User: What is the target?

Expert: It is cyclopropane-fatty-acyl-phospholipid synthase from Bacillota, possibly just one domain of it.

User: Here are the sequences.
Target: MNELLNDGGISLLHCITSPANGGATNGWIEKYIFPGGYVPAVNELITNMTNEQFFIVDVESLRRHYGKTLQHWAQNFENVLEEVRKTKDERFIRMWRLYLNACAASFFTGNIDLHQFVFTKGINDTIPMTRSYMYE
Starting minibinder: RKIKITKQGNFNFVFDEDDDDDVVVVVARRFGDTVRAYVIILSKDDTLIRREYDEDDAKKIFNNDEFEIDV

Modelled complex:
């Protein structure tokens, strides 16, 4: 999931990343998790951002947070299966159950990651010098 | 029963897909001396099991090209 977010002059980018070069994506990951998708390495993102003259303020791995979130989503999906069956067939349900759990496991093992980049376009001296503002 | 898994690549395992049979996914990764592995089993009767291997078992799975999993 690649998103660009703006918040009061500070920009955020959430991007799924690979611990290996993007071209080394495992066929299973490409087939079931990111069909037809390219998963960039962190260094590729940083290079592109600096080439576009962004000032990178922070880079944080959210691997465990997203693994945990997917695990909760997988459990929630299990809790509502009867309702989902009203509109979806068993093939869809089996695919989604497998997908959610495989995604969670992929984050937990470190086969994929998600990085949050905090950056500005140009110089921004109004950003606090500590990271505490990012968590309050 | 036992299901034979053939490892593909260095970091992940790929298994046969068959809508009429059990589906087993093993997700494993080595980073330095740390190895982690999970198994996800979706049986043909729609029972779903997710299990994390301890590190010793994960190393055995990661270091073999083929291995068997009890279902």
């Amino acid at each position: 999931m690649n998103e660009l977010l703006n918040d009061g002059g500070i920009s955020l980018l959430h991007c799924i990343t690979s611990p290996a070069n993007g071209g080394a994506t495992n066929g299973w990951i490409e087939k079931y998790i990111f069909p037809g998708g390219y998963v960039p390495a962190v260094n590729e993102l940083i290079t592109n951002m600096t080439n576009e003259q962004f000032f990178i303020v922070d880079v944080e791995s959210l691997r465990r947070h997203y693994g945990k979130t997917l695990q909760h989503w997988a459990q929630n999906f299990e809790n509502v299966l009867e309702e989902v069956r009203k509109t979806k067939d068993e093939r869809f349900i089996r695919m989604w159950r497998l997908y959610l759990n495989a995604c969670a496991a992929s984050f937990f093992t470190g086969n994929i990651d998600l990085h949050q980049f905090v950056f500005t376009k140009g110089i921004n001296d109004t950003i606090p010098m500590t990271r505490s503002y990012m968590y309050e | 029963r036992k299901i034979k898994i053939t490892k593909q690549g260095n970091f992940n395992f790929v298994f046969d897909e068959d809508d009429d049979d059990d589906v087993v996914v093993v997700v494993a990764r080595r980073f330095g001396d740390t190895v982690r592995a999970y198994v996800i089993i979706l049986s043909k009767d729609d029972t779903l099991i997710r299990r994390e291997y301890d590190e010793d078992d994960a190393k055995k799975i990661f270091n073999n090209d083929e291995f068997e999993i009890d279902v």
Where do they meet?

Expert: Binder strands lie against a mostly helical site, including target Arg94, Leu98, Ala105 and Thr109, with loop residues Gly110 and Asn111 alongside. All structures and binding effects here are model predictions, not experimental measurements. Each round mutates the binder template, the best design so far, and is compared with it.

User: What happens with R29A, L42N and D46I?

Expert: Binder Arg29 touches target Thr109 and Asn111 and hydrogen-bonds to Gly110's backbone. Leu42 rests against target Arg94, while Asp46 salt-bridges it. The variant is much less likely to bind, by the model. It has no reliable placement, so the loss cannot be traced to one mutation.

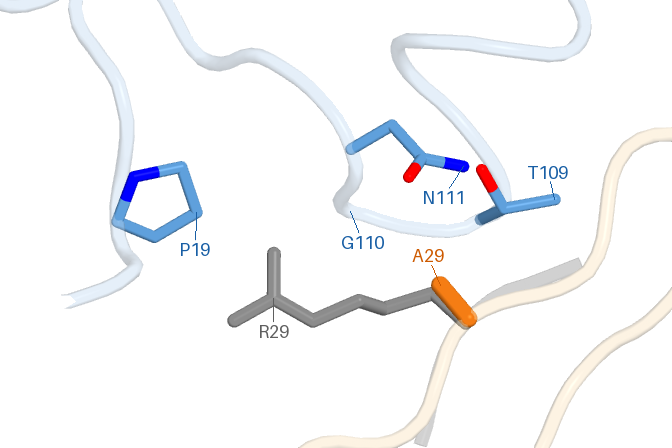
R29A near target Thr109, Gly110 and Asn111, with the old side chain gray, the new one orange and target residues blue. These views use one predicted model apiece and draw its polar contacts as dashes; the description keeps to bonds found in a majority of the models.

User: And E17S, Y38R and L42F?

Expert: Binder Glu17 pairs with target Lys31 and Tyr32, Tyr38 covers target Ala105, Phe108 and Thr109, and Leu42 meets target Arg94. The model makes binding far less likely and finds no dependable arrangement. Losing a salt bridge while putting charge on a largely nonpolar patch may contribute.

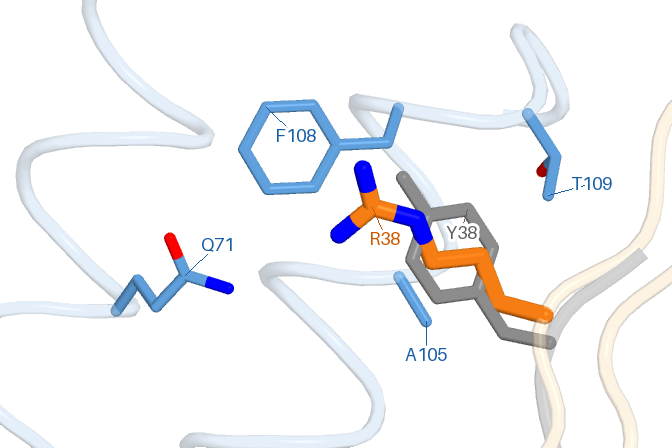
Y38R near target Ala105, Phe108 and Thr109.

User: What about R36Y alone?

Expert: Arg36, on the binder's fourth strand, leans on target Thr109. With tyrosine, predicted binding becomes much less likely. No trustworthy complex emerges, but a rigid ring may fit poorly where a flexible, charged chain sits.

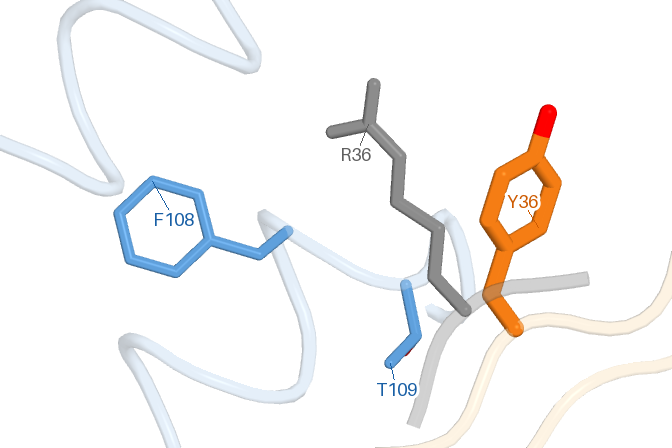
R36Y beside target Phe108 and Thr109.

User: And L42Y?

Expert: Leu42, on the same strand, contacts target Arg94. This variant is also far less likely to bind, by the model. Its position is unresolved, though tyrosine may be too bulky against this helix.

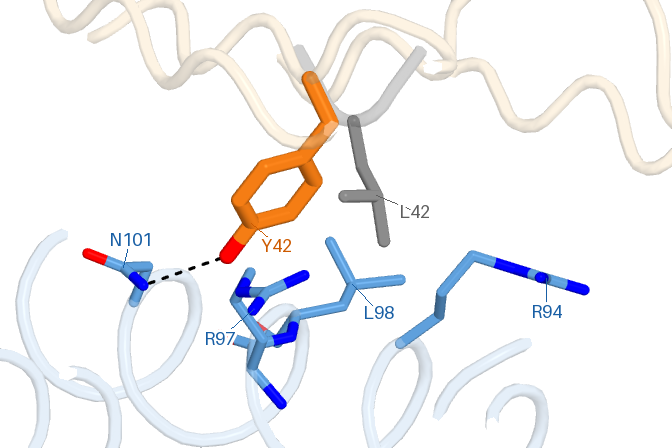
L42Y among target Arg94, Arg97, Leu98 and Asn101.

User: How do D19E, V23I and L42F fare?

Expert: Binder Asp19 salt-bridges target Arg91, while Val23 and Leu42 touch target Leu98 and Arg94, respectively. The model rates this design less likely to bind. Glu19 has no lasting partner, Ile23 shifts to Arg94, and Phe42 meets target Arg97 and Leu98. Binder Ser43 and Asp46 lose their bonds to Arg94, with Asp46 turning to Arg97, so the larger side chains may displace this edge.

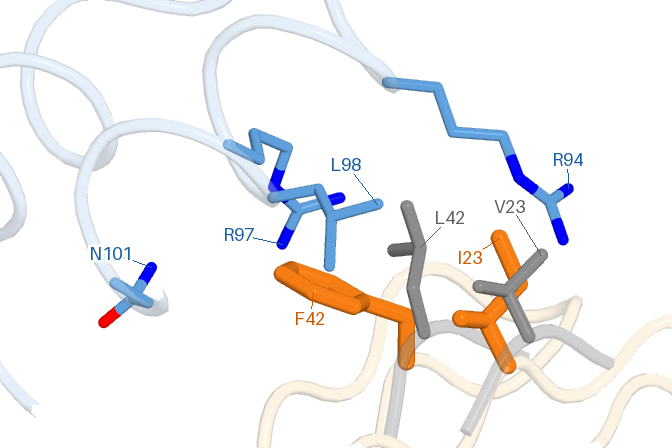
L42F and V23I near target Arg94, Arg97 and Leu98.

User: What do Q8K and F15Y do?

Expert: Binder Gln8, in a loop, has no regular target contact, and Phe15 grazes target Trp28. The pair is more likely to bind, by the model, and becomes the template. Lys8 stays free, while Tyr15 reaches target Leu98 and binder Phe13 settles against Trp28. Better aromatic packing may explain the gain, though neither mutation is tried alone.

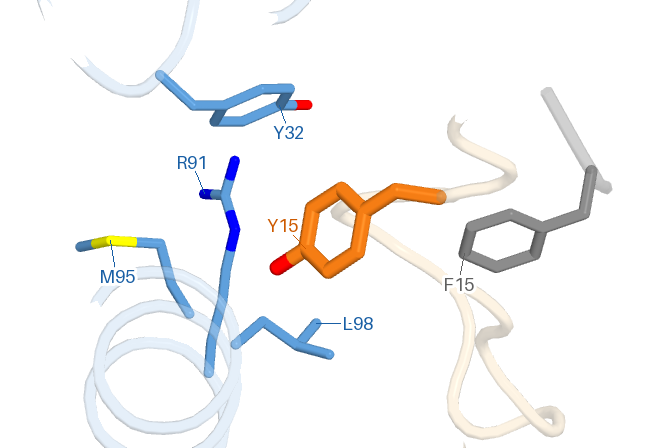
F15Y near target Tyr32, Met95 and Leu98, with the old binder overlaid on the new pose.

User: What about F11Q, F13V and R36D?

Expert: Binder Phe11 touches target Asn26, Phe13 lies against target Trp28 and Tyr32, and Arg36 meets target Thr109. Binding is much less likely in the prediction, which yields no credible docking. Removing two rings and reversing a charge could each contribute.

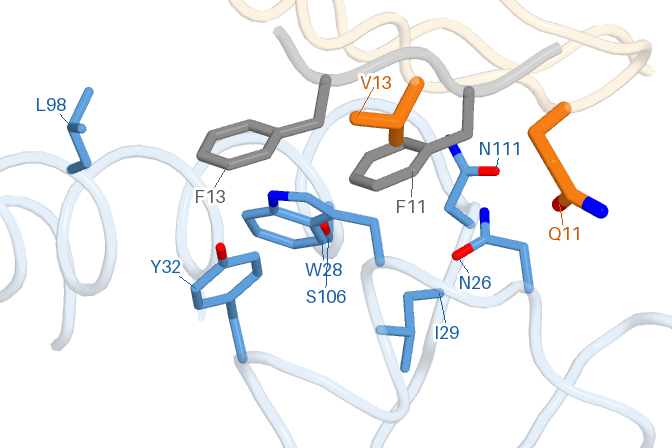
F11Q and F13V near target Asn26, Trp28 and Tyr32.

User: And A37P with L42V?

Expert: Binder Ala37 brushes target Thr109, and Leu42 now contacts target Arg94 and Leu98. By the model, the variant is far less likely to bind. No clear complex forms. Proline lacks the backbone NH used in strand pairing and may distort the sheet, though valine's shorter reach could also matter.

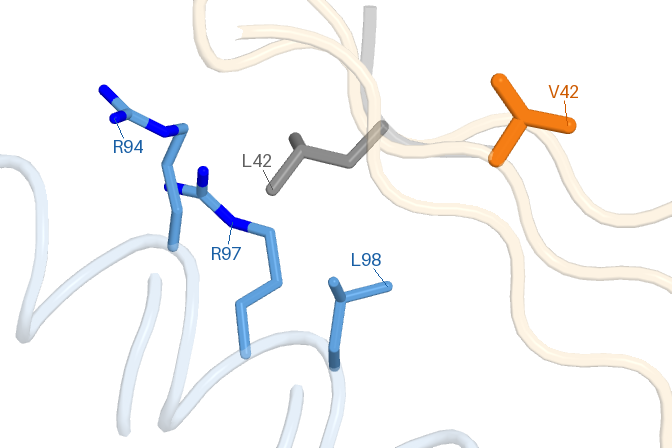
L42V beside target Arg94, Arg97 and Leu98.

User: What does F31S do?

Expert: Phe31, on the binder's third strand, only skims target Pro19. Predicted binding is about as likely as before, and the template stays. Ser31 holds no contact, suggesting the ring contributes little.

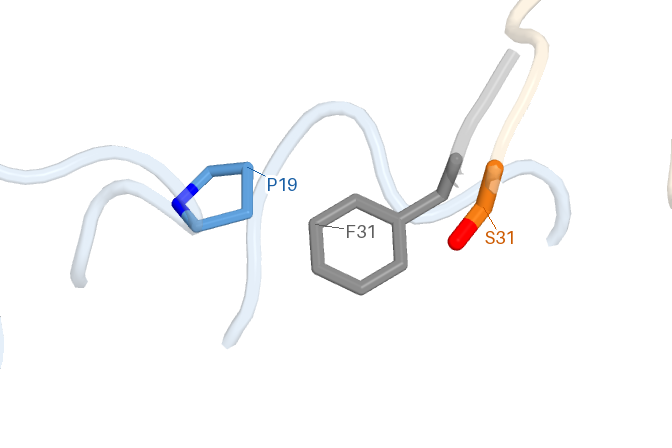
F31S near target Pro19.

User: How about A28N, R36Y and L48N?

Expert: Binder Ala28 bonds through its backbone to target Asn111, Arg36 touches target Thr109, and Leu48 rests on target Glu78. The model finds binding much less likely, with no convincing placement. R36Y does similar damage alone in the starting design, so this says little about the asparagines.

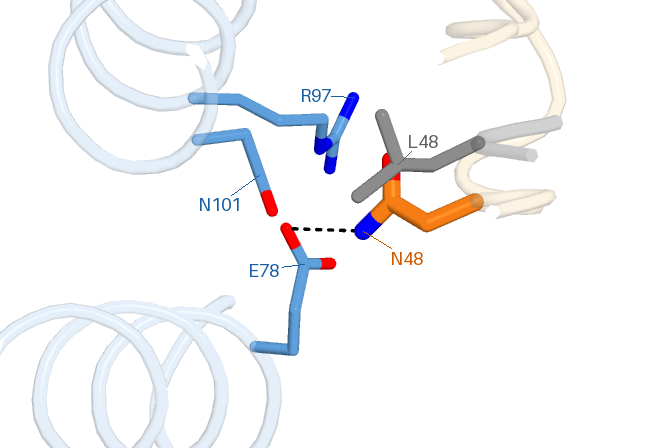
L48N near target Glu78, Arg97 and Asn101.

User: And F11H with S43D?

Expert: Binder Phe11 meets target Asn26, and Ser43 now just brushes target Arg94. The modelled likelihood of binding is essentially unchanged, so neither is kept. His11 loses contact, but binder Phe13 picks up target Asn26 and Ile29, perhaps compensating. Asp43 gains no salt bridge with Arg94.

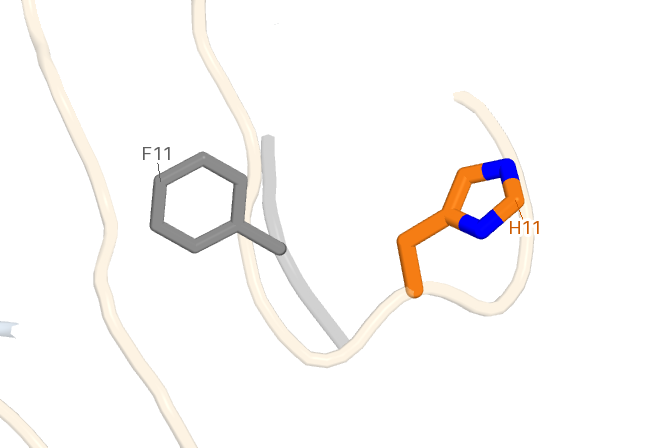
F11H, with the old binder overlaid on the new pose and no target residue close enough to draw.

User: What happens with R29N?

Expert: In this template, binder Arg29 lies along target Thr109, Gly110 and Asn111. Asparagine makes the design more likely to bind, by the model, and is carried forward. Asn29 hydrogen-bonds to the backbones of Thr109 and Gly110 while still touching Asn111. A short amide probably suits the exposed backbone where this helix ends.

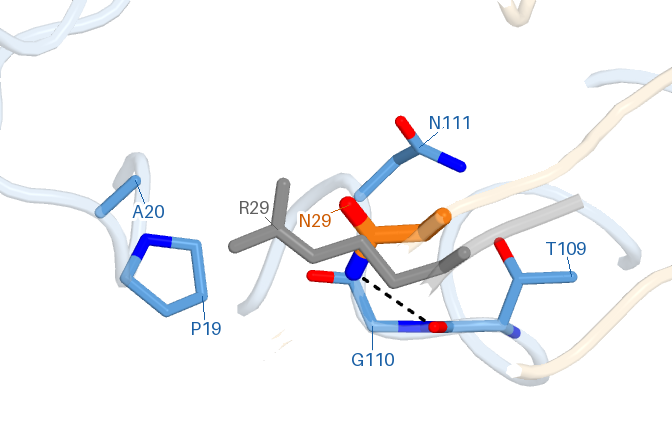
R29N beside target Thr109, Gly110 and Asn111.

User: What about F31Q and L48R?

Expert: Binder Phe31 now rests on target Pro19, and Leu48 lightly touches target Glu78, Arg97 and Asn101. Together they leave binding far less likely in the model, with no settled arrangement. Since position 31 tolerates serine earlier, suspicion falls on Arg48, perhaps repelled by Arg97, but this is not isolated.

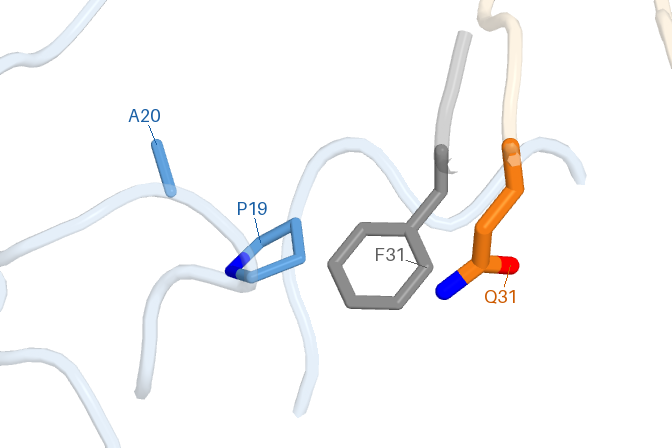
F31Q near target Pro19 and Ala20.

User: And F13Y, I40F and L42Q?

Expert: Binder Phe13 contacts target Trp28, Ile40 covers target Asn101 and Ala102, and Leu42 meets target Arg94 and Leu98. The variant is about equally likely to bind, by the model, and is not adopted. Tyr13 loses contact, Phe40 spans Asn101 and target Ala105, and Gln42 keeps Arg94. New packing by binder Val25 and Val27 may offset lost polar bonds to Arg94.

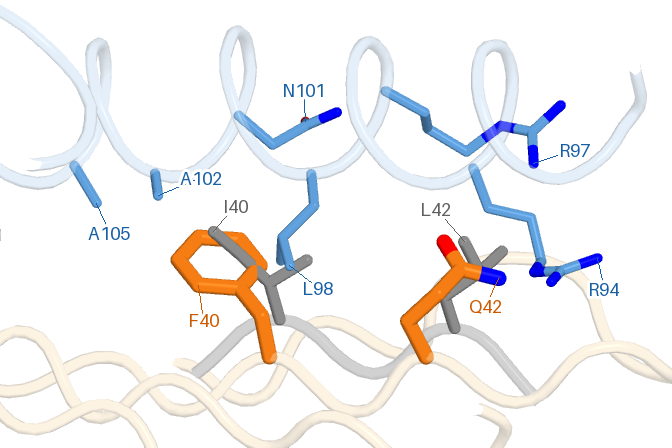
I40F and L42Q along target Arg94, Leu98, Asn101 and Ala105.

User: How do D21E, V27L and F31I fare?

Expert: Binder Asp21 grazes target Arg94, Val27 covers target Ala105 and Thr109, and Phe31 touches target Pro19. The predicted chance of binding hardly moves, and the template stands. Glu21 gains a backbone hydrogen bond with Arg94, Leu27 trades Thr109 for target Ser106, and Ile31 keeps Pro19. Binder Ala28 loses its bond to target Asn111, so gains and losses may cancel.

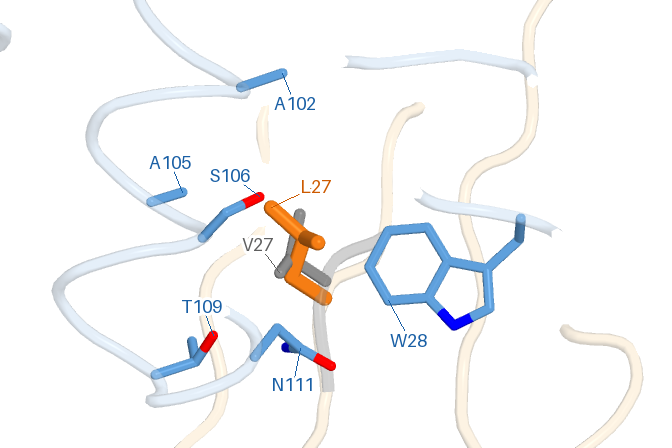
V27L near target Ala105, Ser106 and Thr109.

User: What do F11S, D21G and V25I do?

Expert: Binder Phe11 touches target Asn26, Asp21 skims target Arg94, and Val25 only just reaches target Leu98 and Ala102. This design is more likely to bind, by the model, and becomes the template. Ser11 is free, Gly21 makes a backbone hydrogen bond with Arg94, and Ile25 presses against Leu98. Binder Asn12 also bonds to target Asn111. Isoleucine's extra carbon may fill a gap, but the credit belongs to the set.

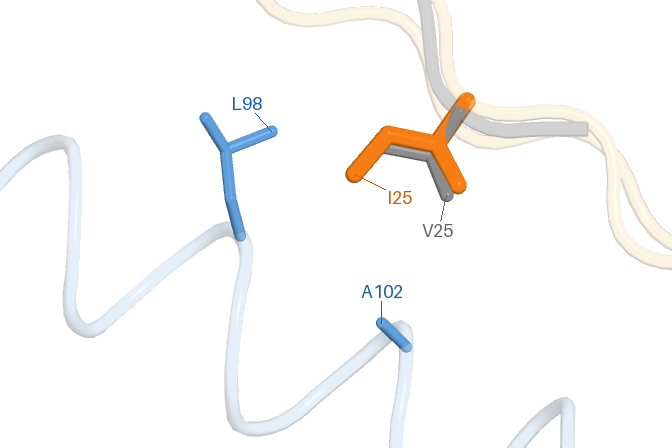
V25I beside target Leu98 and Ala102.

User: Which design is best overall?

Expert: The one carrying Q8K, F11S, F15Y, D21G, V25I and R29N. By the model, it is far more likely to bind than the start, and its interface is confidently predicted.
Final sequence: RKIKITKKGNSNFVYDEDDDGDVVIVVANRFGDTVRAYVIILSKDDTLIRREYDEDDAKKIFNNDEFEIDV

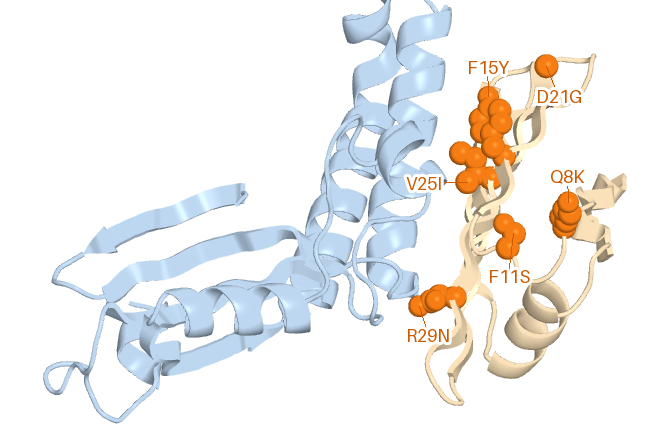
The whole final complex, with the target pale blue, the binder pale orange and side chains differing from the start as orange spheres.

User: So what does this target want from a binder?

Expert: The predictions favor a sheet with nonpolar side chains against the helix: binder Val23, Ile25 and Leu42 around target Leu98, and Val27, Tyr38 and Ile40 along target Asn101 to Thr109. Binder Phe13 supplies a ring for target Trp28 and Tyr32.

Polar contacts hold the edges. A short amide at binder position 29 suits the backbone of target Thr109 and Gly110, the best-isolated gain. Binder Asn12 and Ala28 bond to target Asn111, while Asp46 supplies an acid for target Arg85 and Arg94. Binder positions 11 and 31 appear more forgiving.

The predictions argue against tyrosine at binder position 36 or 42. Proline at 37, arginine at 38 and polar replacements for Leu48 also look risky, though they appear only alongside other mutations.